Scientist: The target is phosphotyrosine protein phosphatase from Flavobacteriia, possibly one domain of it: MMSYNYLFICSANKDRSKTAEDYFSTQYPNLNFESAGTNKVICDQLGTNYITLKKIENAYKIFVMENKHRDAIQKTFGYQHYNKIIVLNIKDVYQYGSKDLIDVLEKNVQIDY

The starting minibinder is: MAKLIAFKDSDGKYQAQLDFEEDGEDYSLAGAMTKKQFDKVLKFLAKFKIKNAANDPNAFEADISKKEILKALKKYGIKLKQ

Co-folded model of the target and the binder:
């Protein structure tokens, strides 16, 4: 039985995308969730995950927090993955794990399995 | 200034993408188009400094005003979503 891979993307992989990975992994334990950041310098400084071609290719759907994250993926890996990238429009104003962040993630993220 | 990108996705479908900045925020709108519409968009891009986008031989872009992009896409019947 094949499980779908879902990838959450923000800049630093610290708050928005990391919260999404952790929260949805708890809600859907039979599905696979990952997260990464688009800013290599910040990800290296924080010890978080920078985007890789493998993560992008393995993903069934890629949820990006803002348009600039889709732009970064496309600049790095080309436009071949456009049809599986979904822009959530969730701004960088939340702390990791905050109730408000979880509420907006639940409202905007659609898991179709 | 804004950016219009025209490209062929991995399913072989043609996409138009409009990237712009407004009030310090970045926006990106995109929509599907036919091969004929894609060809019209390429002719439109050729009026400007057209170049390949992002090391993708099937992706073309140019910096063009948002107003001109929207006018051209409306003329060609291309709808964008966001």
């Amino acid at each position: 039985m094949m499980s779908y891979n879902y990838l959450f993307i923000c800049s630093a992989n610290k708050d928005r995308s990391k919260t999404a990975e952790d929260y949805f992994s708890t809600q859907y334990p039979n599905l696979n969730f990952e997260s990464a950041g688009t800013n290599k310098v910040i990800c290296d400084q924080l010890g978080t995950n920078y985007i890789t071609l493998k993560k992008i290719e393995n993903a069934y759907k890629i949820f990006v927090m803002e348009n600039k994250h889709r732009d970064a993926i496309q600049k790095t890996f080309g436009y071949q993955h456009y049809n599986k990238i979904i822009v959530l429009n969730i701004k960088d104003v939340y702390q990791y794990g905050s109730k408000d962040l979880i509420d907006v993630l639940e409202k905007n993220v659609q898991i179709d399995y | 200034m804004a950016k219009l990108i025209a490209f062929k996705d991995s399913d072989g479908k043609y996409q138009a993408q409009l990237d712009f900045e407004e009030d310090g925020e970045d926006y990106s709108l995109a929509g599907a188009m036919t091969k004929k519409q894609f060809d019209k968009v390429l002719k439109f891009l050729a009026k400007f400094k057209i170049k390949n986008a992002a090391n993708d031989p099937n992706a073309f872009e140019a910096d063009i005003s948002k107003k001109e992009i929207l006018k051209a896409l409306k003329k060609y019947g291309i709808k964008l979503k966001q």

Colleague: All structures and binding effects here are computational predictions, not experimental measurements.

Scientist: What happens if we change the binder's isoleucine 5 to arginine and glutamine 82 to glutamate?

Colleague: The predicted effect is negative. Neither the starting design nor this variant has a reliable placement on the target, so contacts cannot explain why.

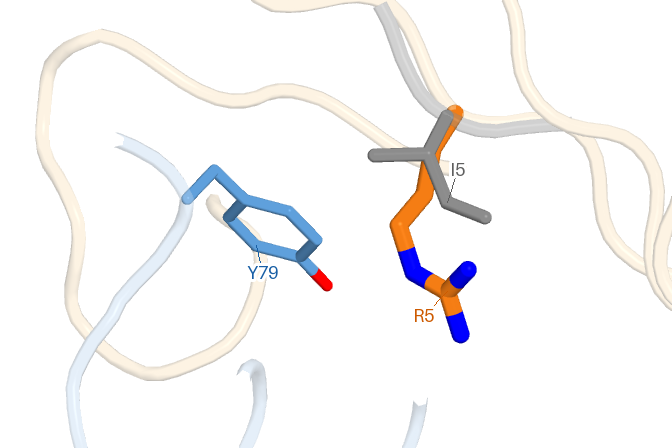
Isoleucine 5 to arginine near target Tyr79, with the old side chain gray, the new orange and target residues blue. The close-ups each come from a single predicted structure, whose polar contacts are dashed; the text counts only contacts that most of the models share.

Scientist: How about phenylalanine 7 to isoleucine with aspartate 26 to threonine?

Colleague: That comes out behind in the prediction. Both substitutions sit in strands, which these branched residues generally suit, but the binding position remains uncertain.

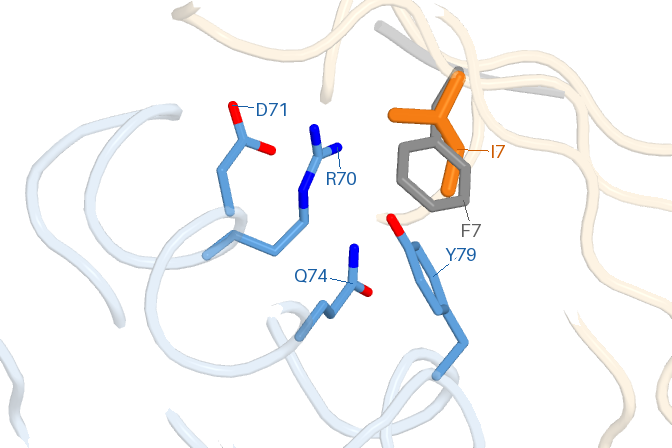
Phenylalanine 7 to isoleucine, superimposed on the variant's pose, with target Arg70, Asp71, Gln74 and Tyr79.

Scientist: And phenylalanine 7 to leucine with aspartate 56 to valine?

Colleague: The predicted effect is negative. The first strand loses a ring and a loop loses a charge, with no dependable interface to interpret.

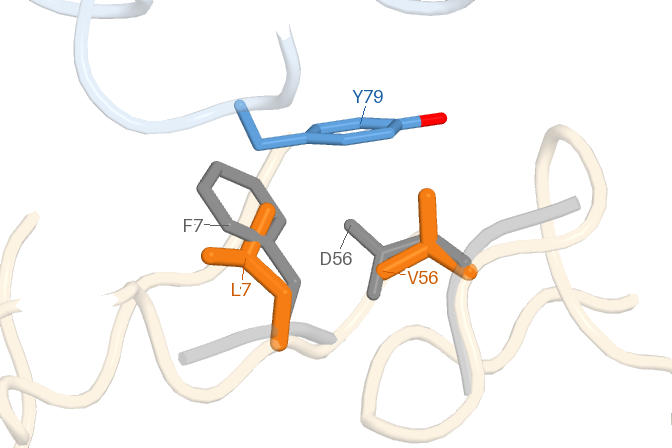
Phenylalanine 7 to leucine and aspartate 56 to valine, superimposed on the variant's pose, with target Tyr79.

Scientist: What about serine 10 to asparagine and alanine 30 to valine?

Colleague: It comes out about level in the prediction, so we keep the starting design. Contacts do emerge: Asn10, in a loop, rests against the target's Gln80, and Val30, in the third strand, meets the target's Tyr82.

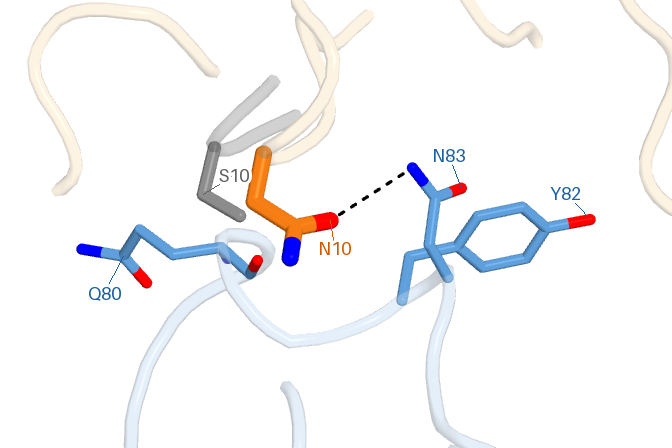
Serine 10 to asparagine, with target Gln80, Tyr82 and Asn83.

Scientist: Suppose we change aspartate 26 to asparagine and alanine 59 to tryptophan?

Colleague: That falls behind in the prediction. The fourth strand gains a bulky ring, but without a trustworthy pose the cause is unclear.

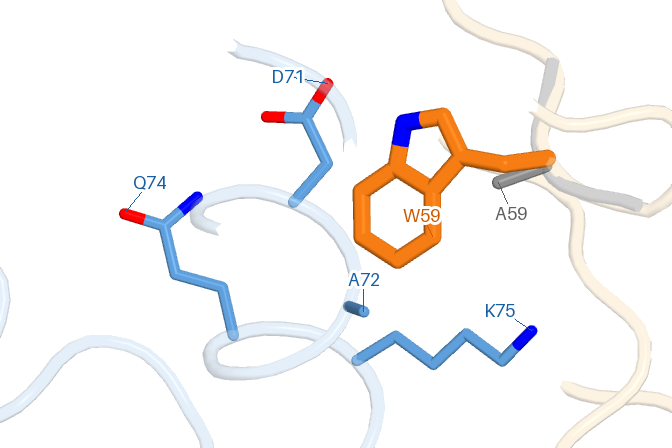
Alanine 59 to tryptophan, superimposed on the variant's pose, with target Asp71, Ala72, Gln74 and Lys75.

Scientist: What does serine 10 to asparagine do alongside glutamine 15 to tyrosine?

Colleague: It comes out far ahead in the prediction and becomes the current lead. The binder now has a defined position. Asn10 lies against the target's Gln80, their backbones hydrogen-bonded, while Tyr15 in the second strand meets the target's Tyr82. Asn10 brought no gain alongside Val30, which suggests the aromatic contact matters, though Tyr15 is not tested alone.

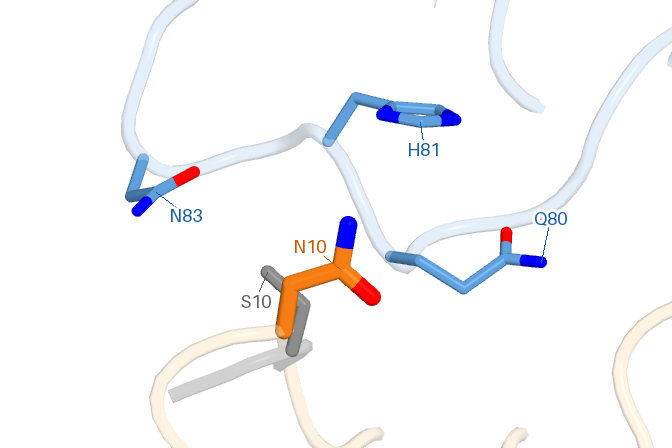
Serine 10 to asparagine, with target Gln80, His81 and Asn83.

Scientist: From there, what about tyrosine 15 to aspartate and aspartate 56 to asparagine?

Colleague: The predicted effect is strongly negative, and the pose becomes unreliable. In the current lead, Tyr15 contacts the target's Tyr82, while Asp56 sits against the target's Gly78 and hydrogen-bonds to its Tyr79 backbone. Losing either the ring or the charge could be responsible.

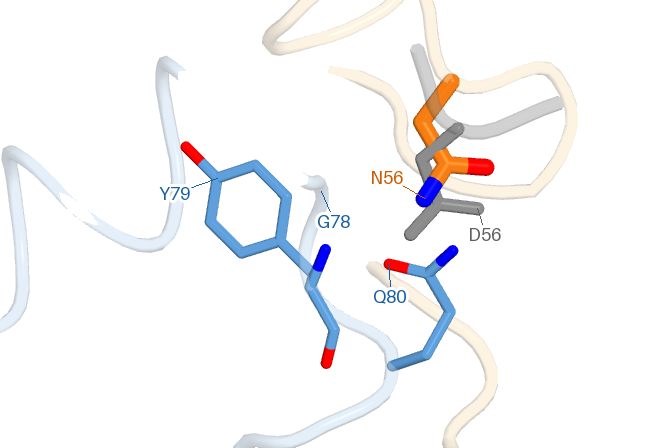
Aspartate 56 to asparagine, superimposed on the earlier pose, with target Gly78, Tyr79 and Gln80.

Scientist: And serine 28 to proline on its own?

Colleague: It comes out behind in the prediction. Ser28, in the third strand, touches the target's Asn67 and hydrogen-bonds to its Arg70 through both backbone and side chain. Proline only grazes the target's Arg70 and Tyr82. Binder Ala30 also loses contact with that tyrosine, although binder Asp19 gains a salt bridge to target Lys75. Proline lacks a backbone NH and probably distorts the strand.

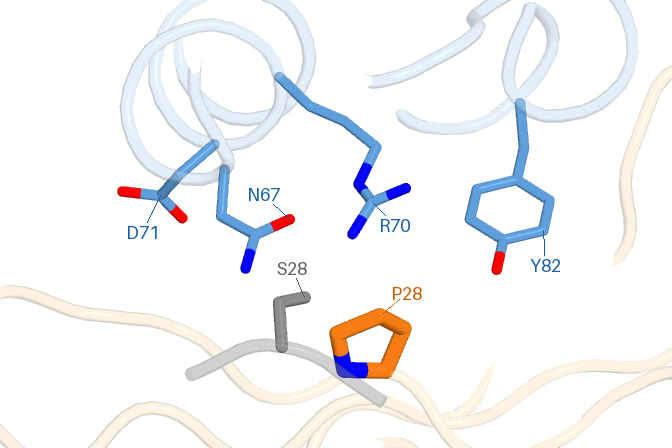
Serine 28 to proline, with target Asn67, Arg70, Asp71 and Tyr82.

Scientist: How do lysine 8 to histidine and asparagine 55 to phenylalanine fare?

Colleague: Their predicted effect is negative. Either residue at position 8 just brushes the target's Tyr79 and Gln80, and loop position 55 makes no lasting contact before or after. The contacts leave this result unexplained.

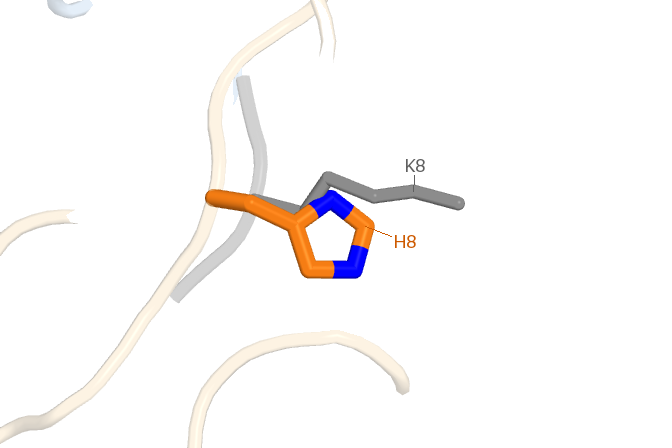
Lysine 8 to histidine, with no target residue close enough to draw.

Scientist: What about phenylalanine 7 to tyrosine with aspartate 56 to glutamate?

Colleague: That lands far behind in the prediction, with no settled pose. Phe7 had nestled against the target's Tyr79 and Tyr82, where an added hydroxyl may not fit. Glutamate keeps Asp56's charge but may be too long for its hydrogen bond to the target backbone. Either could be the cause.

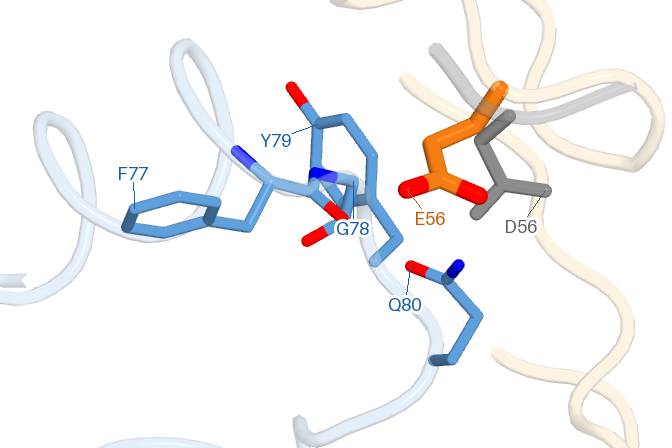
Aspartate 56 to glutamate, superimposed on the earlier pose, with target Phe77, Gly78, Tyr79 and Gln80.

Scientist: And phenylalanine 7 to valine alone?

Colleague: The predicted effect is strongly negative, and the placement turns uncertain. Valine is still hydrophobic, but probably too small to replace a ring spanning the target's Tyr79 and Tyr82.

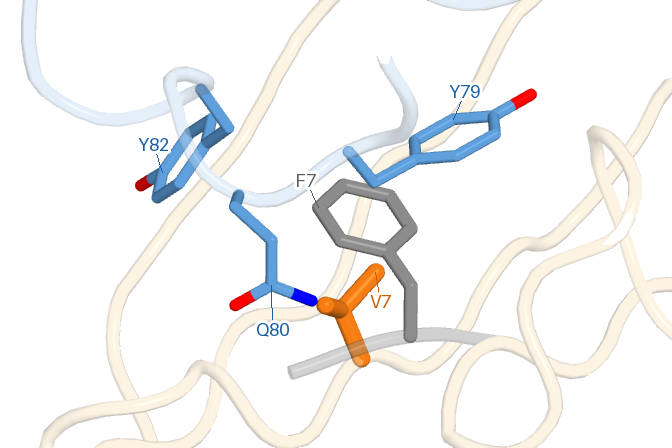
Phenylalanine 7 to valine, with target Tyr79, Gln80 and Tyr82.

Scientist: What does serine 28 to isoleucine do?

Colleague: The predicted effect is positive, making this the current lead. Ile28 gives up serine's hydrogen bonds to the target's Arg70 but lies against Asn67 and Asp71 on the same helix. Those bonds are evidently dispensable. Unlike proline, isoleucine suits a strand, and its bulk probably fills the space better than serine.

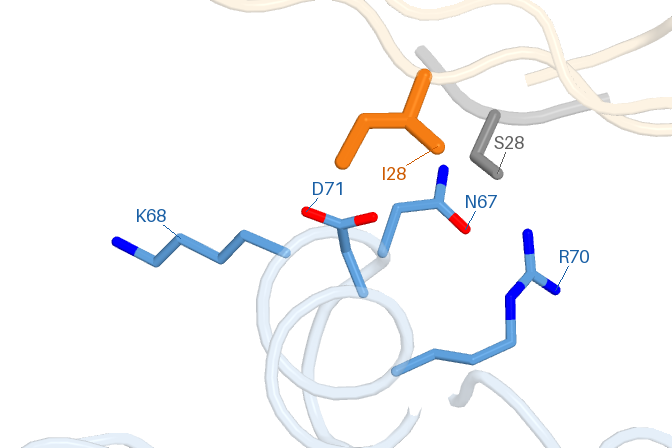
Serine 28 to isoleucine, with target Asn67, Lys68, Arg70 and Asp71.

Scientist: How about phenylalanine 7 to leucine with glutamine 17 to glutamate?

Colleague: It comes out far behind in the prediction. Leu7 still reaches the target's Tyr79 and Tyr82. In the second strand, position 17 trades hydrogen bonds with target Asp71 and Gln74 for a salt bridge to target Arg70, plus packing and a hydrogen bond with Tyr82. Binder Tyr15 gains contact with target Asn83, and binder Asp19 is no longer close to target Asp71. However, binder Asn10 and Asp11 lose hydrogen bonds to the target's Gln80 backbone and Asn83, respectively. That loosened loop may outweigh the gains, but neither substitution can be singled out.

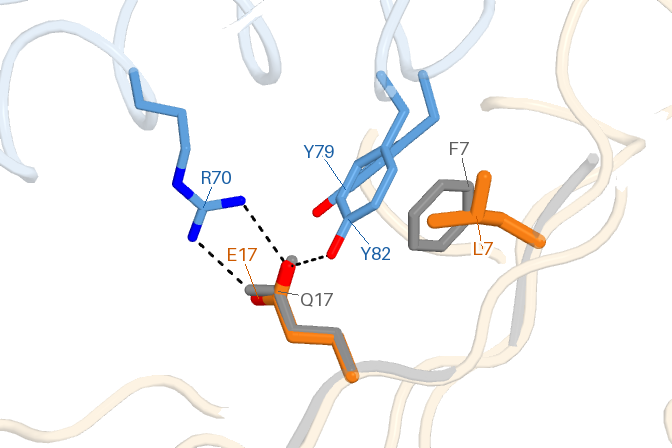
Phenylalanine 7 to leucine and glutamine 17 to glutamate, superimposed on the variant's pose, with target Arg70, Tyr79 and Tyr82.

Scientist: And isoleucine 5 to methionine with asparagine 10 to phenylalanine?

Colleague: The predicted effect is strongly negative, leaving no dependable pose. Ile5 had rested on the target's Tyr79, and Asn10 had hydrogen-bonded to the target's Gln80 backbone. Phenylalanine's side chain cannot form such bonds, and flexible methionine may pack less snugly.

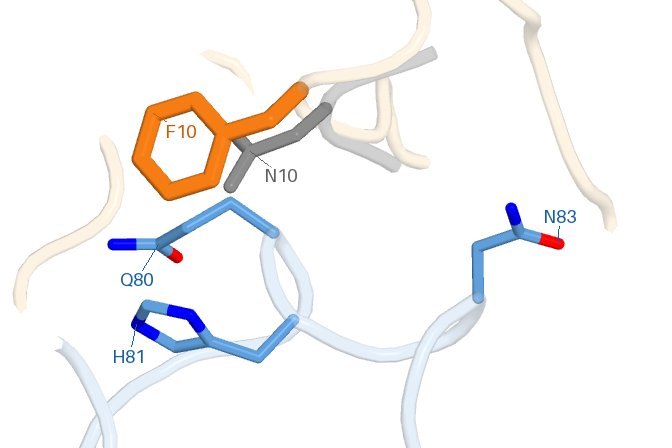
Asparagine 10 to phenylalanine, with target Gln80, His81 and Asn83.

Scientist: What about aspartate 19 to asparagine with alanine 30 to valine?

Colleague: This pair comes out far ahead in the prediction and becomes the current lead. Asp19, in the second strand, formed a salt bridge with the target's Lys75 but sat near its negatively charged Asp71. Neutral Asn19 gives up the bridge and hydrogen-bonds to Asp71. Val30 keeps alanine's contact with the target's Tyr82 and offers more hydrophobic surface. Relieved repulsion and fuller packing may both contribute.

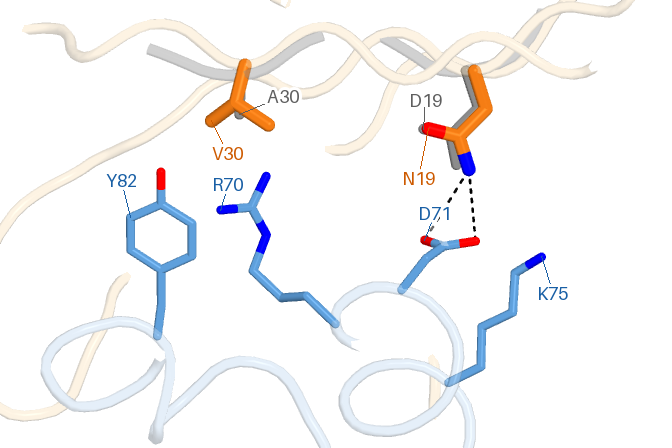
Aspartate 19 to asparagine and alanine 30 to valine, with target Arg70, Asp71, Lys75 and Tyr82.

Scientist: Suppose we change aspartate 9 to arginine and tyrosine 15 to threonine?

Colleague: That falls far behind in the prediction, and the binder's position becomes doubtful. Asp9, which touched the target's Asn83, turns long and positive, while position 15 loses the ring that met the target's Tyr82. Both variants removing Tyr15 suffer, though each carries another substitution.

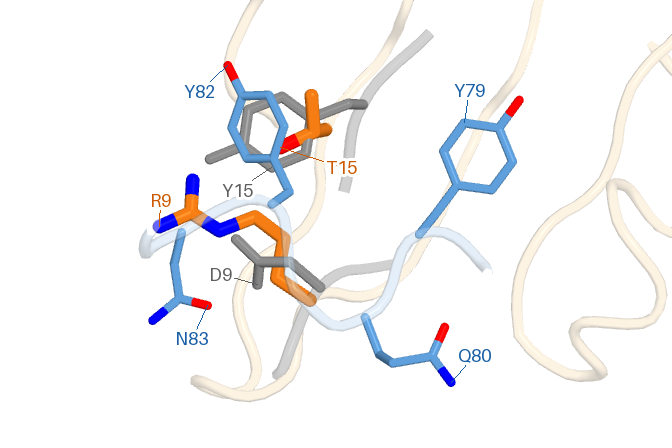
Aspartate 9 to arginine and tyrosine 15 to threonine, with target Tyr79, Gln80, Tyr82 and Asn83.

Scientist: And aspartate 56 to isoleucine alone?

Colleague: The predicted effect is strongly negative, with no reliable placement. Isoleucine's side chain cannot hydrogen-bond to the target's Tyr79 backbone. The asparagine and glutamate variants also fell behind, so both short length and charge may matter, although those two carried other substitutions.

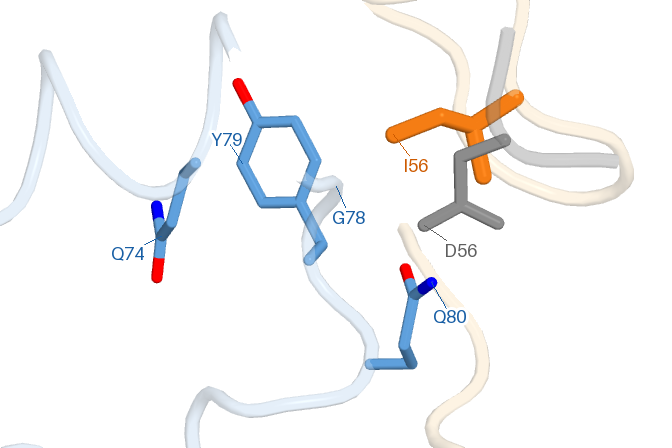
Aspartate 56 to isoleucine, with target Gln74, Gly78, Tyr79 and Gln80.

Scientist: Which design is best overall?

Colleague: The one carrying Asn10, Tyr15, Asn19, Ile28 and Val30. It comes out far ahead of the start in the prediction, with a confidently modelled interface: MAKLIAFKDNDGKYYAQLNFEEDGEDYILVGAMTKKQFDKVLKFLAKFKIKNAANDPNAFEADISKKEILKALKKYGIKLKQ

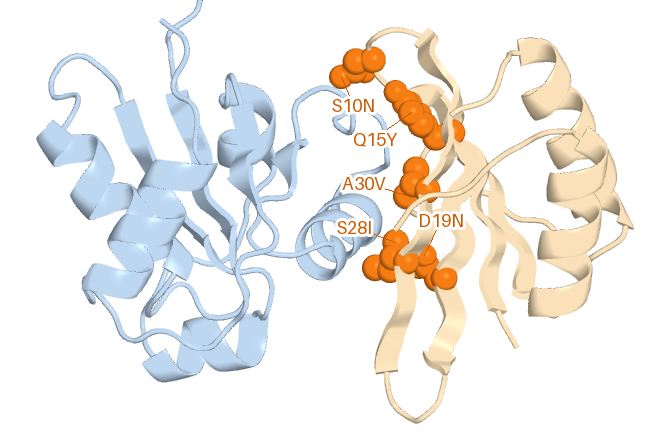
The final complex, with the target pale blue, the binder pale orange and the side chains that differ from the start as orange spheres.

Scientist: So what does this target want from a binder?

Colleague: The predictions favor aromatic and hydrophobic cover for the target's Tyr79 and Tyr82. Binder Phe7 spans both, with Ile5, Ala53 and Ala59 against the former and Tyr15 and Val30 against the latter. Around these, they favor short polar side chains: binder Asn10 and Asp56 for the backbone of target Gln80 and Tyr79, and binder Asp9 and Asp11 for target Asn83.

Along the target helix, they favor neutral hydrogen-bonding partners for Asp71 and Gln74, supplied by binder Gln17 and Asn19, and a branched hydrophobic residue at binder position 28. They disfavor shrinking Phe7, proline at 28 and a hydrophobic replacement for Asp56. Less certainly, since the evidence comes from paired substitutions, they argue against removing Tyr15 or placing negative charge beside the target's Asp71.